# Redesigning a minibinder for Ribonuclease 3

The target was Ribonuclease 3 from Pseudomonadota.

Target sequence: MKILGQNIEWSRSALLDQALTHRSVGKKNNERLEFLGDSILSLVISNLLYQKYSNLTEGELSRLRSQLVKGKTLAEVARHYQLGPSIKLGQGEIKSGGVNKSSVLADAVEAIFGAVLLDQGYEVAKRFIEQVMTPWLDKVNPSVIKKDAKSQLQEMLQQQGLELPVYQLLEEIETDQMTQFKVLCHVQTLDLSIESKGSSIKKAEQSAANKMIEALELQ

Starting binder sequence: MTPEELMRKYFRLLGKAAREGSDESLDEAKKFYKENEELIKEAFEYRLEHLDELIKEFEKELNQ

Predicted structure:
Amino acid sequence: MKILGQNIEWSRSALLDQALTHRSVGKKNNERLEFLGDSILSLVISNLLYQKYSNLTEGELSRLRSQLVKGKTLAEVARHYQLGPSIKLGQGEIKSGGVNKSSVLADAVEAIFGAVLLDQGYEVAKRFIEQVMTPWLDKVNPSVIKKDAKSQLQEMLQQQGLELPVYQLLEEIETDQMTQFKVLCHVQTLDLSIESKGSSIKKAEQSAANKMIEALELQ
Amino acid sequence: MTPEELMRKYFRLLGKAAREGSDESLDEAKKFYKENEELIKEAFEYRLEHLDELIKEFEKELNQ
């Protein structure tokens, strides 16, 4: 059976059916498969990029990985392979945009990755993910990976004539062997606030900025 | 728990979830991820030097 342009010999075709079932349908849906798929996608892509791009810094590799695994990119994958008609939706979701929503499409792509992992194991899932995602690697704009998330968010907002983001340290959280910093990123004209954590204030701010970019791109 | 111990536990939970496929194992991995999400994402962003070892931990658990 072909899914996302690849042939898979499913042992358990019910896993594919579940991966294609949005949470609006009922309790038997793709949410757990999406979580597993998100995790394995991150692992596979991180390993691929680390091996392939030895001349990039870790920050550049991180940003390249983020471009490949973000919801916008996964929705583009889903649209390219015309996945939308295969997704089962509840009535309320159909009325609110259905498969035209990038989040619905991205979640299904991740759920399919999770289903392939459970049904076929790691080596098949790894090759499947690599084959599906590599064409999008070639499309990444080099200027995006050269700028950190705070700089990208600033440019994005300036292009729209919006106010710059404001960052505020909310809390320092100490445990036995690590310290975390909680930071707020706020864009006043959008009345949007996103919190994140990191092992330093700077890393927490970058994480919050990245979450804000993702939220704005999925609108 | 150190960041290294946290990532090793995360990869073991993922391997167990992939081996078992049960709701319980997936919920356990998901709960751990949600509790530590920012640190896990940070490790994929800035701490890649042990990735091969973490993949081995995942595969070891998966193949039990």
């Amino acid at each position: 059976m072909k899914i996302l342009g690849q042939n898979i010999e499913w042992s358990r075709s019910a896993l594919l059916d579940q991966a294609l079932t949005h949470r609006s349908v009922g309790k038997k849906n793709n949410e757990r498969l999406e979580f597993l798929g998100d995790s394995i996608l991150s692992l596979v892509i991180s390993n691929l990029l680390y091996q392939k791009y030895s001349n990039l810094t870790e920050g550049e590799l991180s940003r390249l990985r983020s471009q490949l695994v973000k919801g916008k990119t996964l929705a583009e994958v889903a649209r390219h392979y015309q996945l939308g008609p295969s997704i089962k939706l509840g009535q309320g979701e159909i009325k609110s945009g259905g498969v035209n929503k990038s989040s619905v499409l991205a979640d299904a792509v991740e759920a399919i990755f999770g289903a392939v992992l459970l049904d076929q194991g790691y080596e098949v899932a790894k090759r499947f993910i690599e084959q599906v995602m590599t064409p999008w690697l070639d499309k990444v704009n080099p200027s995006v990976i050269k700028k950190d998330a705070k700089s990208q968010l600033q440019e994005m907002l300036q292009q729209q004539g919006l106010e710059l983001p404001v960052y505020q340290l909310l809390e320092e959280i100490e445990t036995d062997q690590m310290t975390q910093f909680k930071v707020l990123c706020h864009v006043q004209t959008l009345d949007l606030s996103i919190e994140s954590k990191g092992s330093s204030i700077k890393k927490a701010e970058q994480s919050a900025a990245n979450k804000m970019i993702e939220a704005l791109e999925l609108q | 728990m150190t960041p290294e111990e946290l990532m090793r536990k995360y990869f073991r939970l993922l391997g167990k979830a992939a081996r078992e496929g049960s709701d319980e194992s997936l919920d356990e991995a998901k709960k751990f991820y949600k509790e530590n999400e920012e640190l896990i994402k940070e490790a994929f962003e800035y701490r890649l030097e042990h990735l091969d070892e973490l993949i081995k931990e995942f595969e070891k658990e998966l193949n039990q």

All structures and binding effects described here were predicted by computer, not measured.

## Trial 1: D23→E, R47→Y, E59→Q

With D23→E, R47→Y and E59→Q, the binder ranked far lower than the starting design. Originally, D23 formed a salt bridge with target R32, R47 grazed target E58, and E59 rested on target Y122 near the like-charged target E123. The variant could not be placed reliably, so no new contacts explained the drop. The starting design remained the running best.

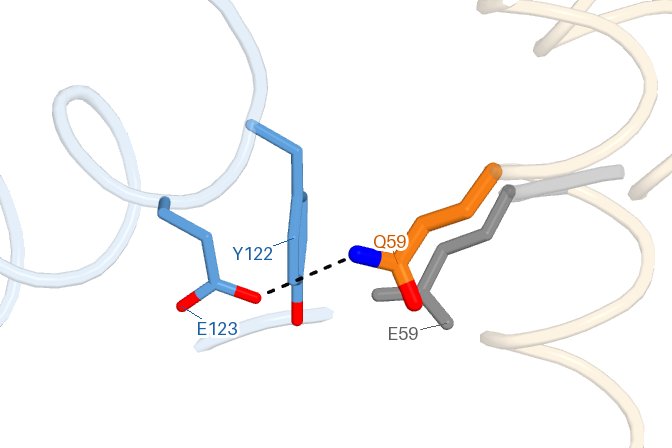
Binder E59→Q, with the old side chain in gray, the new one in orange, and target Y122 and E123 in blue. Dashes in these pictures mark polar contacts in a single prediction; a bond that most other predictions lack is treated as absent in the text.

## Trial 2: M7→Y, R47→Y, E59→Q

Combining M7→Y with R47→Y and E59→Q gave a design that ranked higher and became the running best. In the binder's second helix, Y47 settled against target S46. Q59 kept the contact with target Y122 and hydrogen-bonded to target E123, plausibly replacing repulsion between acids with an attraction. Position 7, in the first helix, had no consistent target contact before or after.

Nearby, binder F44 shifted from target S42 toward E58 and S62, and binder E42 lost its salt bridge to target K203. No single substitution could be credited, and all three were carried forward.

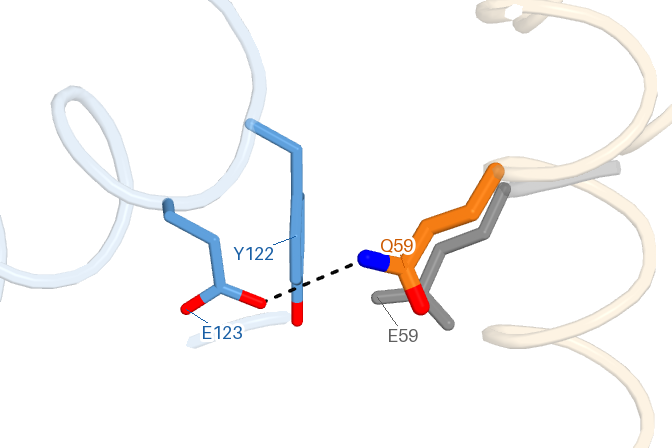
Binder E59→Q beside target Y122 and E123.

## Trial 3: K30→Y

On its own, K30→Y ranked lower than the running best and was dropped. Both side chains lay against target F35, and the variant added hydrogen bonds elsewhere, to target Q177 and S196. The contacts did not explain the decline, but offering an aromatic partner to an aromatic ring evidently guaranteed nothing.

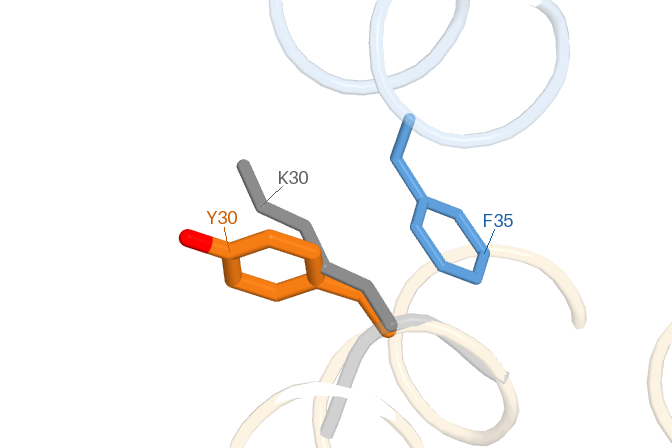
Binder K30→Y beside target F35, with the old binder superimposed on the new pose.

## Trial 4: L26→K, A29→L, Q59→L

The substitutions L26→K, A29→L and Q59→L together ranked far lower and were discarded. No dependable pose emerged. In the running best, L26 touched target R32 and L36, so a lysine there may have put positive charge beside an arginine. Leucine could have crowded target F35 where the small A29 had fitted, and at position 59 its side chain could not hydrogen-bond to target E123.

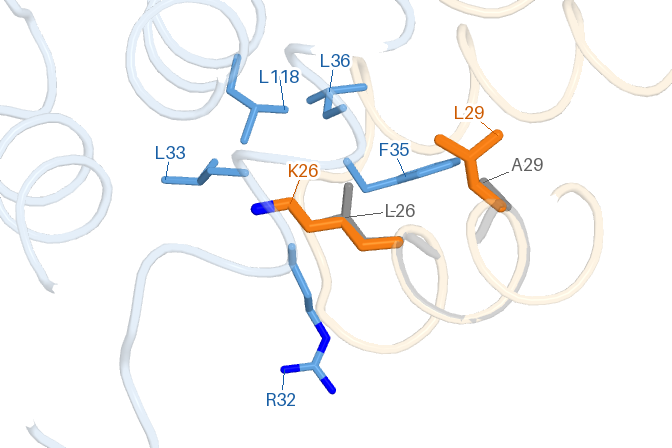
Binder L26→K and A29→L near target R32, F35 and L36, with the variant overlaid on the earlier design's pose.

## Trial 5: D23→E, Y33→D

Pairing D23→E with Y33→D moved the design higher in the ranking, and both substitutions entered the running best. Early in the second helix, E23 preserved the salt bridge to target R32 with a longer side chain. D33 still touched target F35, as the much larger tyrosine had, while binder Y10 lost its hydrogen bond to target S39. These contacts offered no clear reason for the gain.

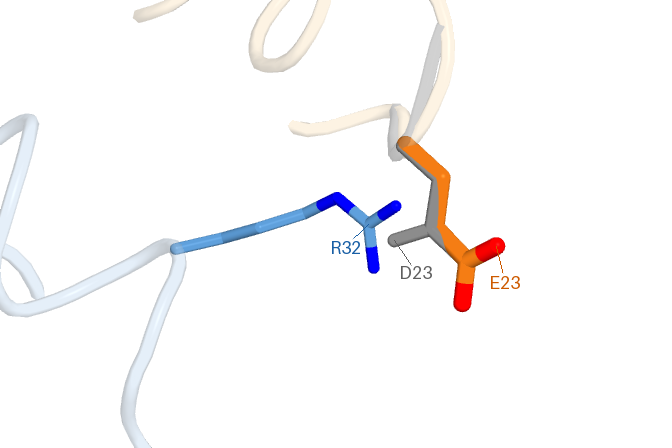
Binder D23→E next to target R32, with the old binder superimposed on the new pose.

## Trial 6: E42→S, F44→Q

A variant carrying E42→S and F44→Q ranked lower, leaving the running best unchanged. E42 had hydrogen-bonded to the backbone and side chain of S199 in a target loop, which the shorter serine scarcely reached. F44 had spread across target E58, L61, S62 and R65, whereas glutamine offered a hydrogen bond to R65. Binder L48 also lost touch with target Y50. The new bond and some added packing elsewhere probably could not repay these losses.

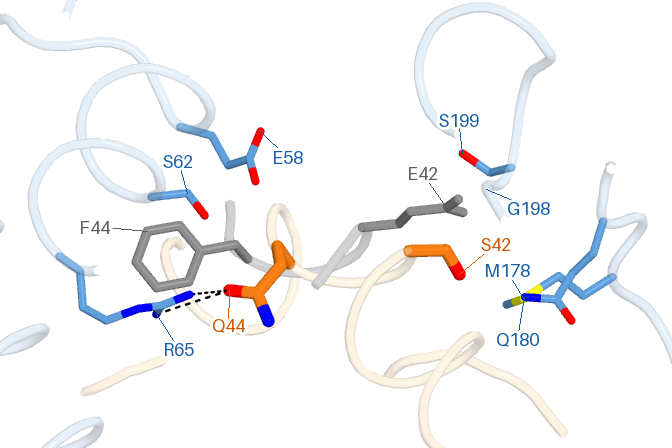
Binder F44→Q and E42→S among target residues including E58, S62, R65 and S199.

## Trial 7: K30→M, D33→Y

Introducing K30→M alongside the reversal D33→Y sent the design far lower in the ranking, and neither was kept. Both positions still met target F35, and M30 also reached target R32. Binder Y10 regained its hydrogen bond to target S39, but binder E23 lost its salt bridge to target R32. That loss may have mattered, though this trial could not assign it to either substitution.

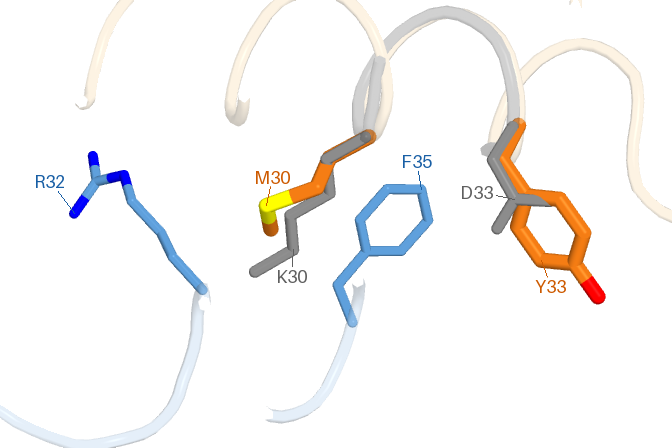
Binder K30→M and D33→Y with target R32 and F35.

## Trial 8: D33→Y

Made alone, D33→Y also ranked far lower, so the running best retained D33. Tyrosine again lay on target F35, and the same exchange followed: binder Y10 bonded to target S39 while binder E23 lost its bridge to target R32.

Methionine was therefore not needed for the previous drop, and aspartate at position 33 looked central to the gain in trial 5. Its effect may have been indirect, with the smaller residue letting the helix sit where E23 could pair with the arginine. Tyrosine had coexisted with that bridge when position 23 was aspartate, so the preference may depend on context.

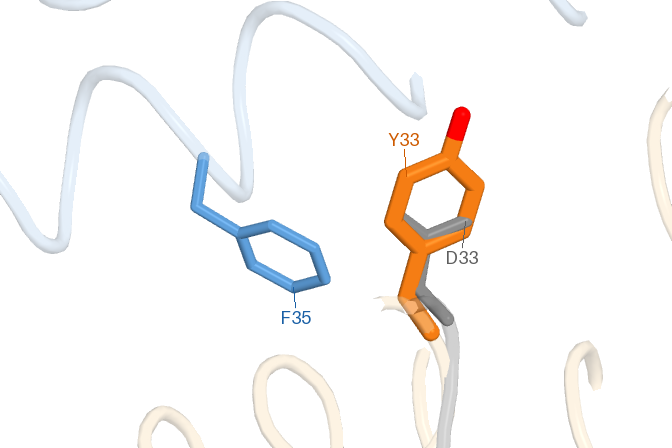
Binder D33→Y against target F35.

## Trial 9: E42→D, E45→D, F58→H

Together, E42→D, E45→D and F58→H ranked far lower and were set aside, with no trustworthy pose to inspect. The aspartates kept their charge but gave up reach, which E42 may have needed for target S199 and E45 for target E58. Binder F58 had nestled against target L117 and Y122, a largely hydrophobic patch that probably suited the more polar histidine less well.

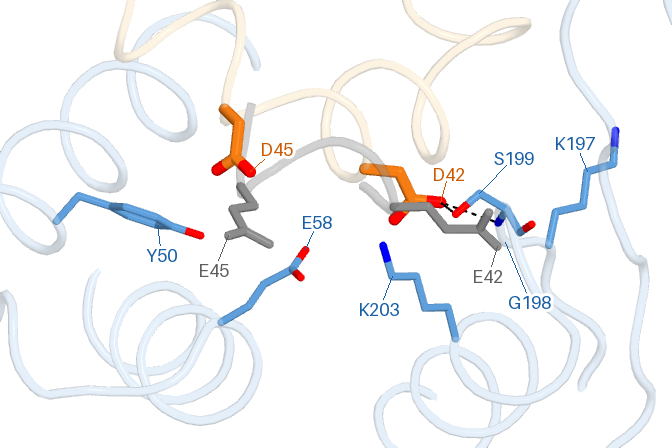
Binder E42→D and E45→D near target residues including Y50, E58, S199 and K203.

## Trial 10: L62→Q

The single substitution L62→Q ranked higher and joined the running best. Near the binder's C-terminus, leucine had only brushed target Y122. Glutamine formed hydrogen bonds to the target backbone at L117 and Y122. The likely benefit was that an underused hydrophobic side chain gave way to an amide able to engage exposed backbone groups.

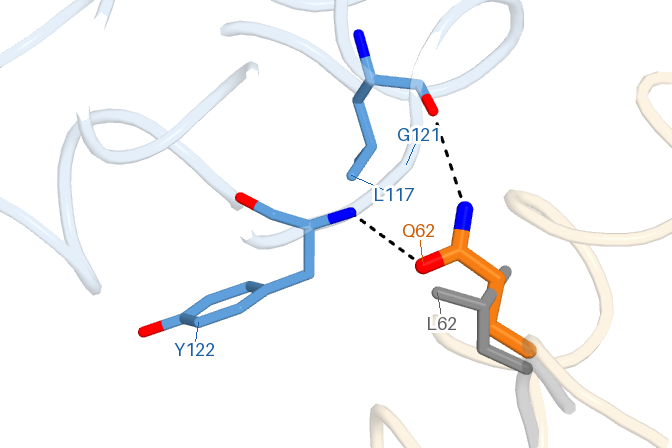
Binder L62→Q beside target L117, G121 and Y122.

## Trial 11: G21→L, E42→P, F44→L

The design with G21→L, E42→P and F44→L ranked far lower and went no further. Its placement was uncertain, leaving several possible causes. G21 sat in a binder loop just touching target L118, where leucine might have restricted the turn. Proline could have distorted the second helix and could not reproduce E42's hydrogen bonds to target S199. Leucine at position 44 offered less surface than phenylalanine to the patch around target S62 and R65.

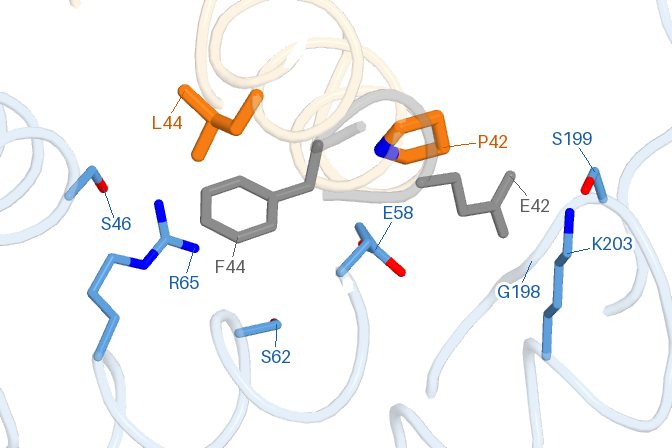
Binder F44→L and E42→P near target E58, S62, R65, S199 and K203, with the variant overlaid on the earlier design's pose.

## Trial 12: K30→I

K30→I ranked lower than the running best, so lysine stayed. Isoleucine touched target F35 just as lysine had, leaving no explanation in the contacts. Since tyrosine had also fallen short here, lysine's flexibility or charge may have been worth more than added hydrophobicity.

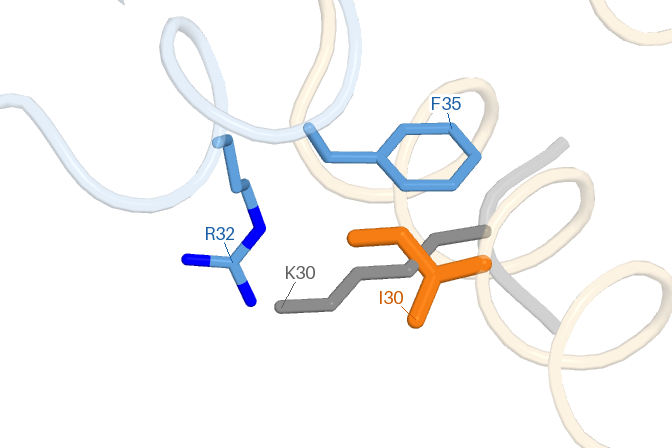
Binder K30→I with target R32 and F35.

## Trial 13: K30→M, E42→K, L48→D

Applying K30→M, E42→K and L48→D left the design ranked far lower, and none was adopted. The prediction settled on no convincing complex. L48 had fitted among target Y50, E58 and L61, so aspartate would have removed hydrophobic packing and brought negative charge toward an acid. E42→K risked a similar repulsion with target K203. Any effect of methionine beside target F35 could not be separated from these.

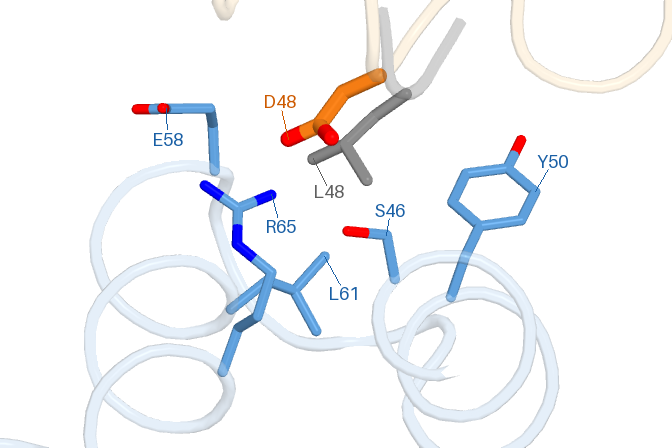
Binder L48→D among target S46, Y50, E58, L61 and R65.

## Trial 14: A18→H

With A18→H as its only change, the binder ranked far lower, and alanine was retained. From the first helix, A18 had tucked its methyl group against target L117. The histidine variant had no reliable pose, but a reasonable inference is that its larger, polar ring did not fit this close hydrophobic contact.

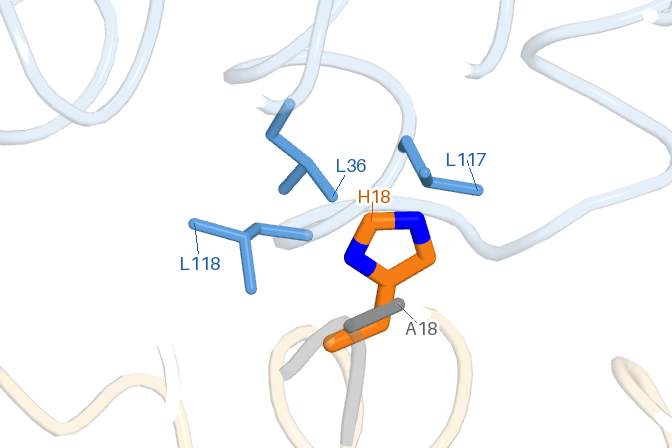
Binder A18→H near target L36, L117 and L118, with the variant overlaid on the earlier design's pose.

## Trial 15: L51→Q

The substitution L51→Q ranked far lower and was not kept. Leucine had lain across L43, S46 and N47 on a target helix. Glutamine held on to N47 alone, adding a hydrogen bond there, while binder Y47 gained one to the backbone of target L43. These bonds apparently did not compensate for the lost packing. The same exchange had helped at position 62, probably because that leucine had little contact to give up.

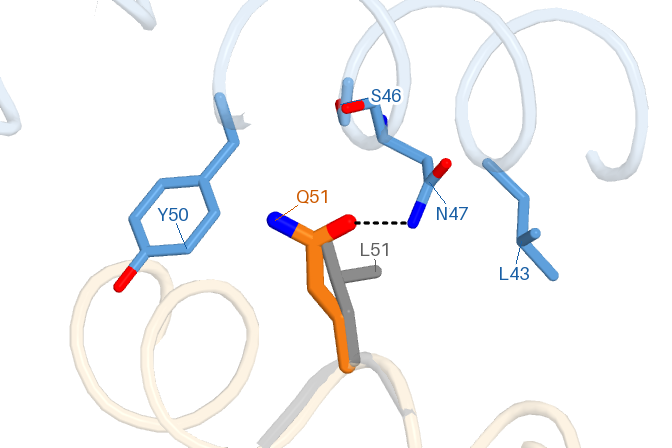
Binder L51→Q beside target L43, S46, N47 and Y50.

## Trial 16: A18→Y, D33→W, E45→Y

Made together, A18→Y, D33→W and E45→Y ranked far lower, and the running best stood. The variant could not be positioned with confidence. It put large rings where small residues had faced target L117 and F35, echoing the earlier setbacks at binder positions 18 and 33, so excess bulk was a plausible cause. The effect of replacing E45, which had touched target E58, remained unresolved.

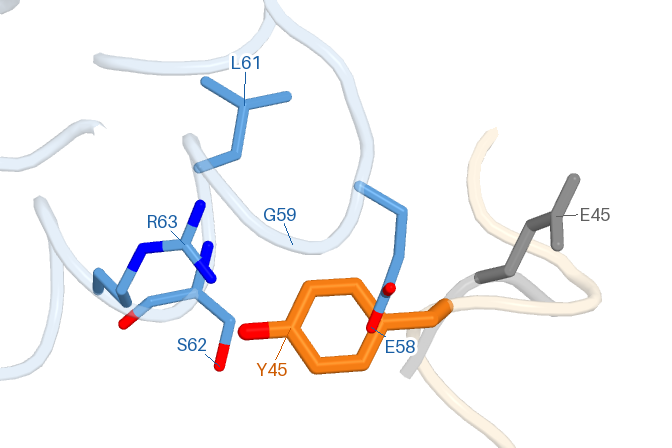
Binder E45→Y near target E58, L61, S62 and R63, with the variant overlaid on the earlier design's pose.

## The final design and what the target favors

The best design overall came from trial 10 and carried M7→Y, D23→E, Y33→D, R47→Y, E59→Q and L62→Q. It ranked far higher than the start, and its interface was predicted with confidence.

Final binder sequence: MTPEELYRKYFRLLGKAAREGSEESLDEAKKFDKENEELIKEAFEYYLEHLDELIKEFQKEQNQ

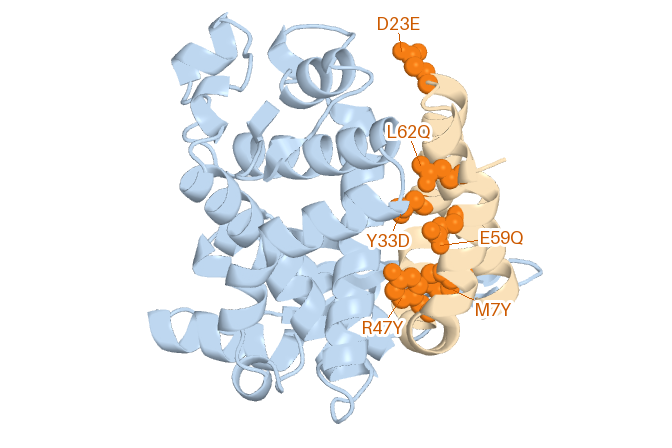
The whole final complex, with the target in pale blue, the binder in pale orange and the side chains that differ from the start as orange spheres.

The predictions favored a hydrophobic binder face along the target's helices: F44 and L48 around target L61, L51 on target L43, and F58 and a small A18 against target L117. Single substitutions supported A18 and L51 most directly. Beside target F35, the preferred binder residues were lysine at 30 and, with E23 present, aspartate at 33.

Around that face, they favored polar side chains with specific partners. Binder acids at 23 and 27 paired with target R32, E42 reached target S199, and a neutral Q59 bonded to target E123. Binder Q62, which engaged the target backbone, helped on its own.

The changes to avoid, on these predictions, were rings at binder positions 18, 30 and 33, and trading well-packed hydrophobic side chains for hydrogen bonds. Shortening E42 or placing like charges near target R32, E58 or K203 also looked unfavorable, though that evidence came only from combined substitutions.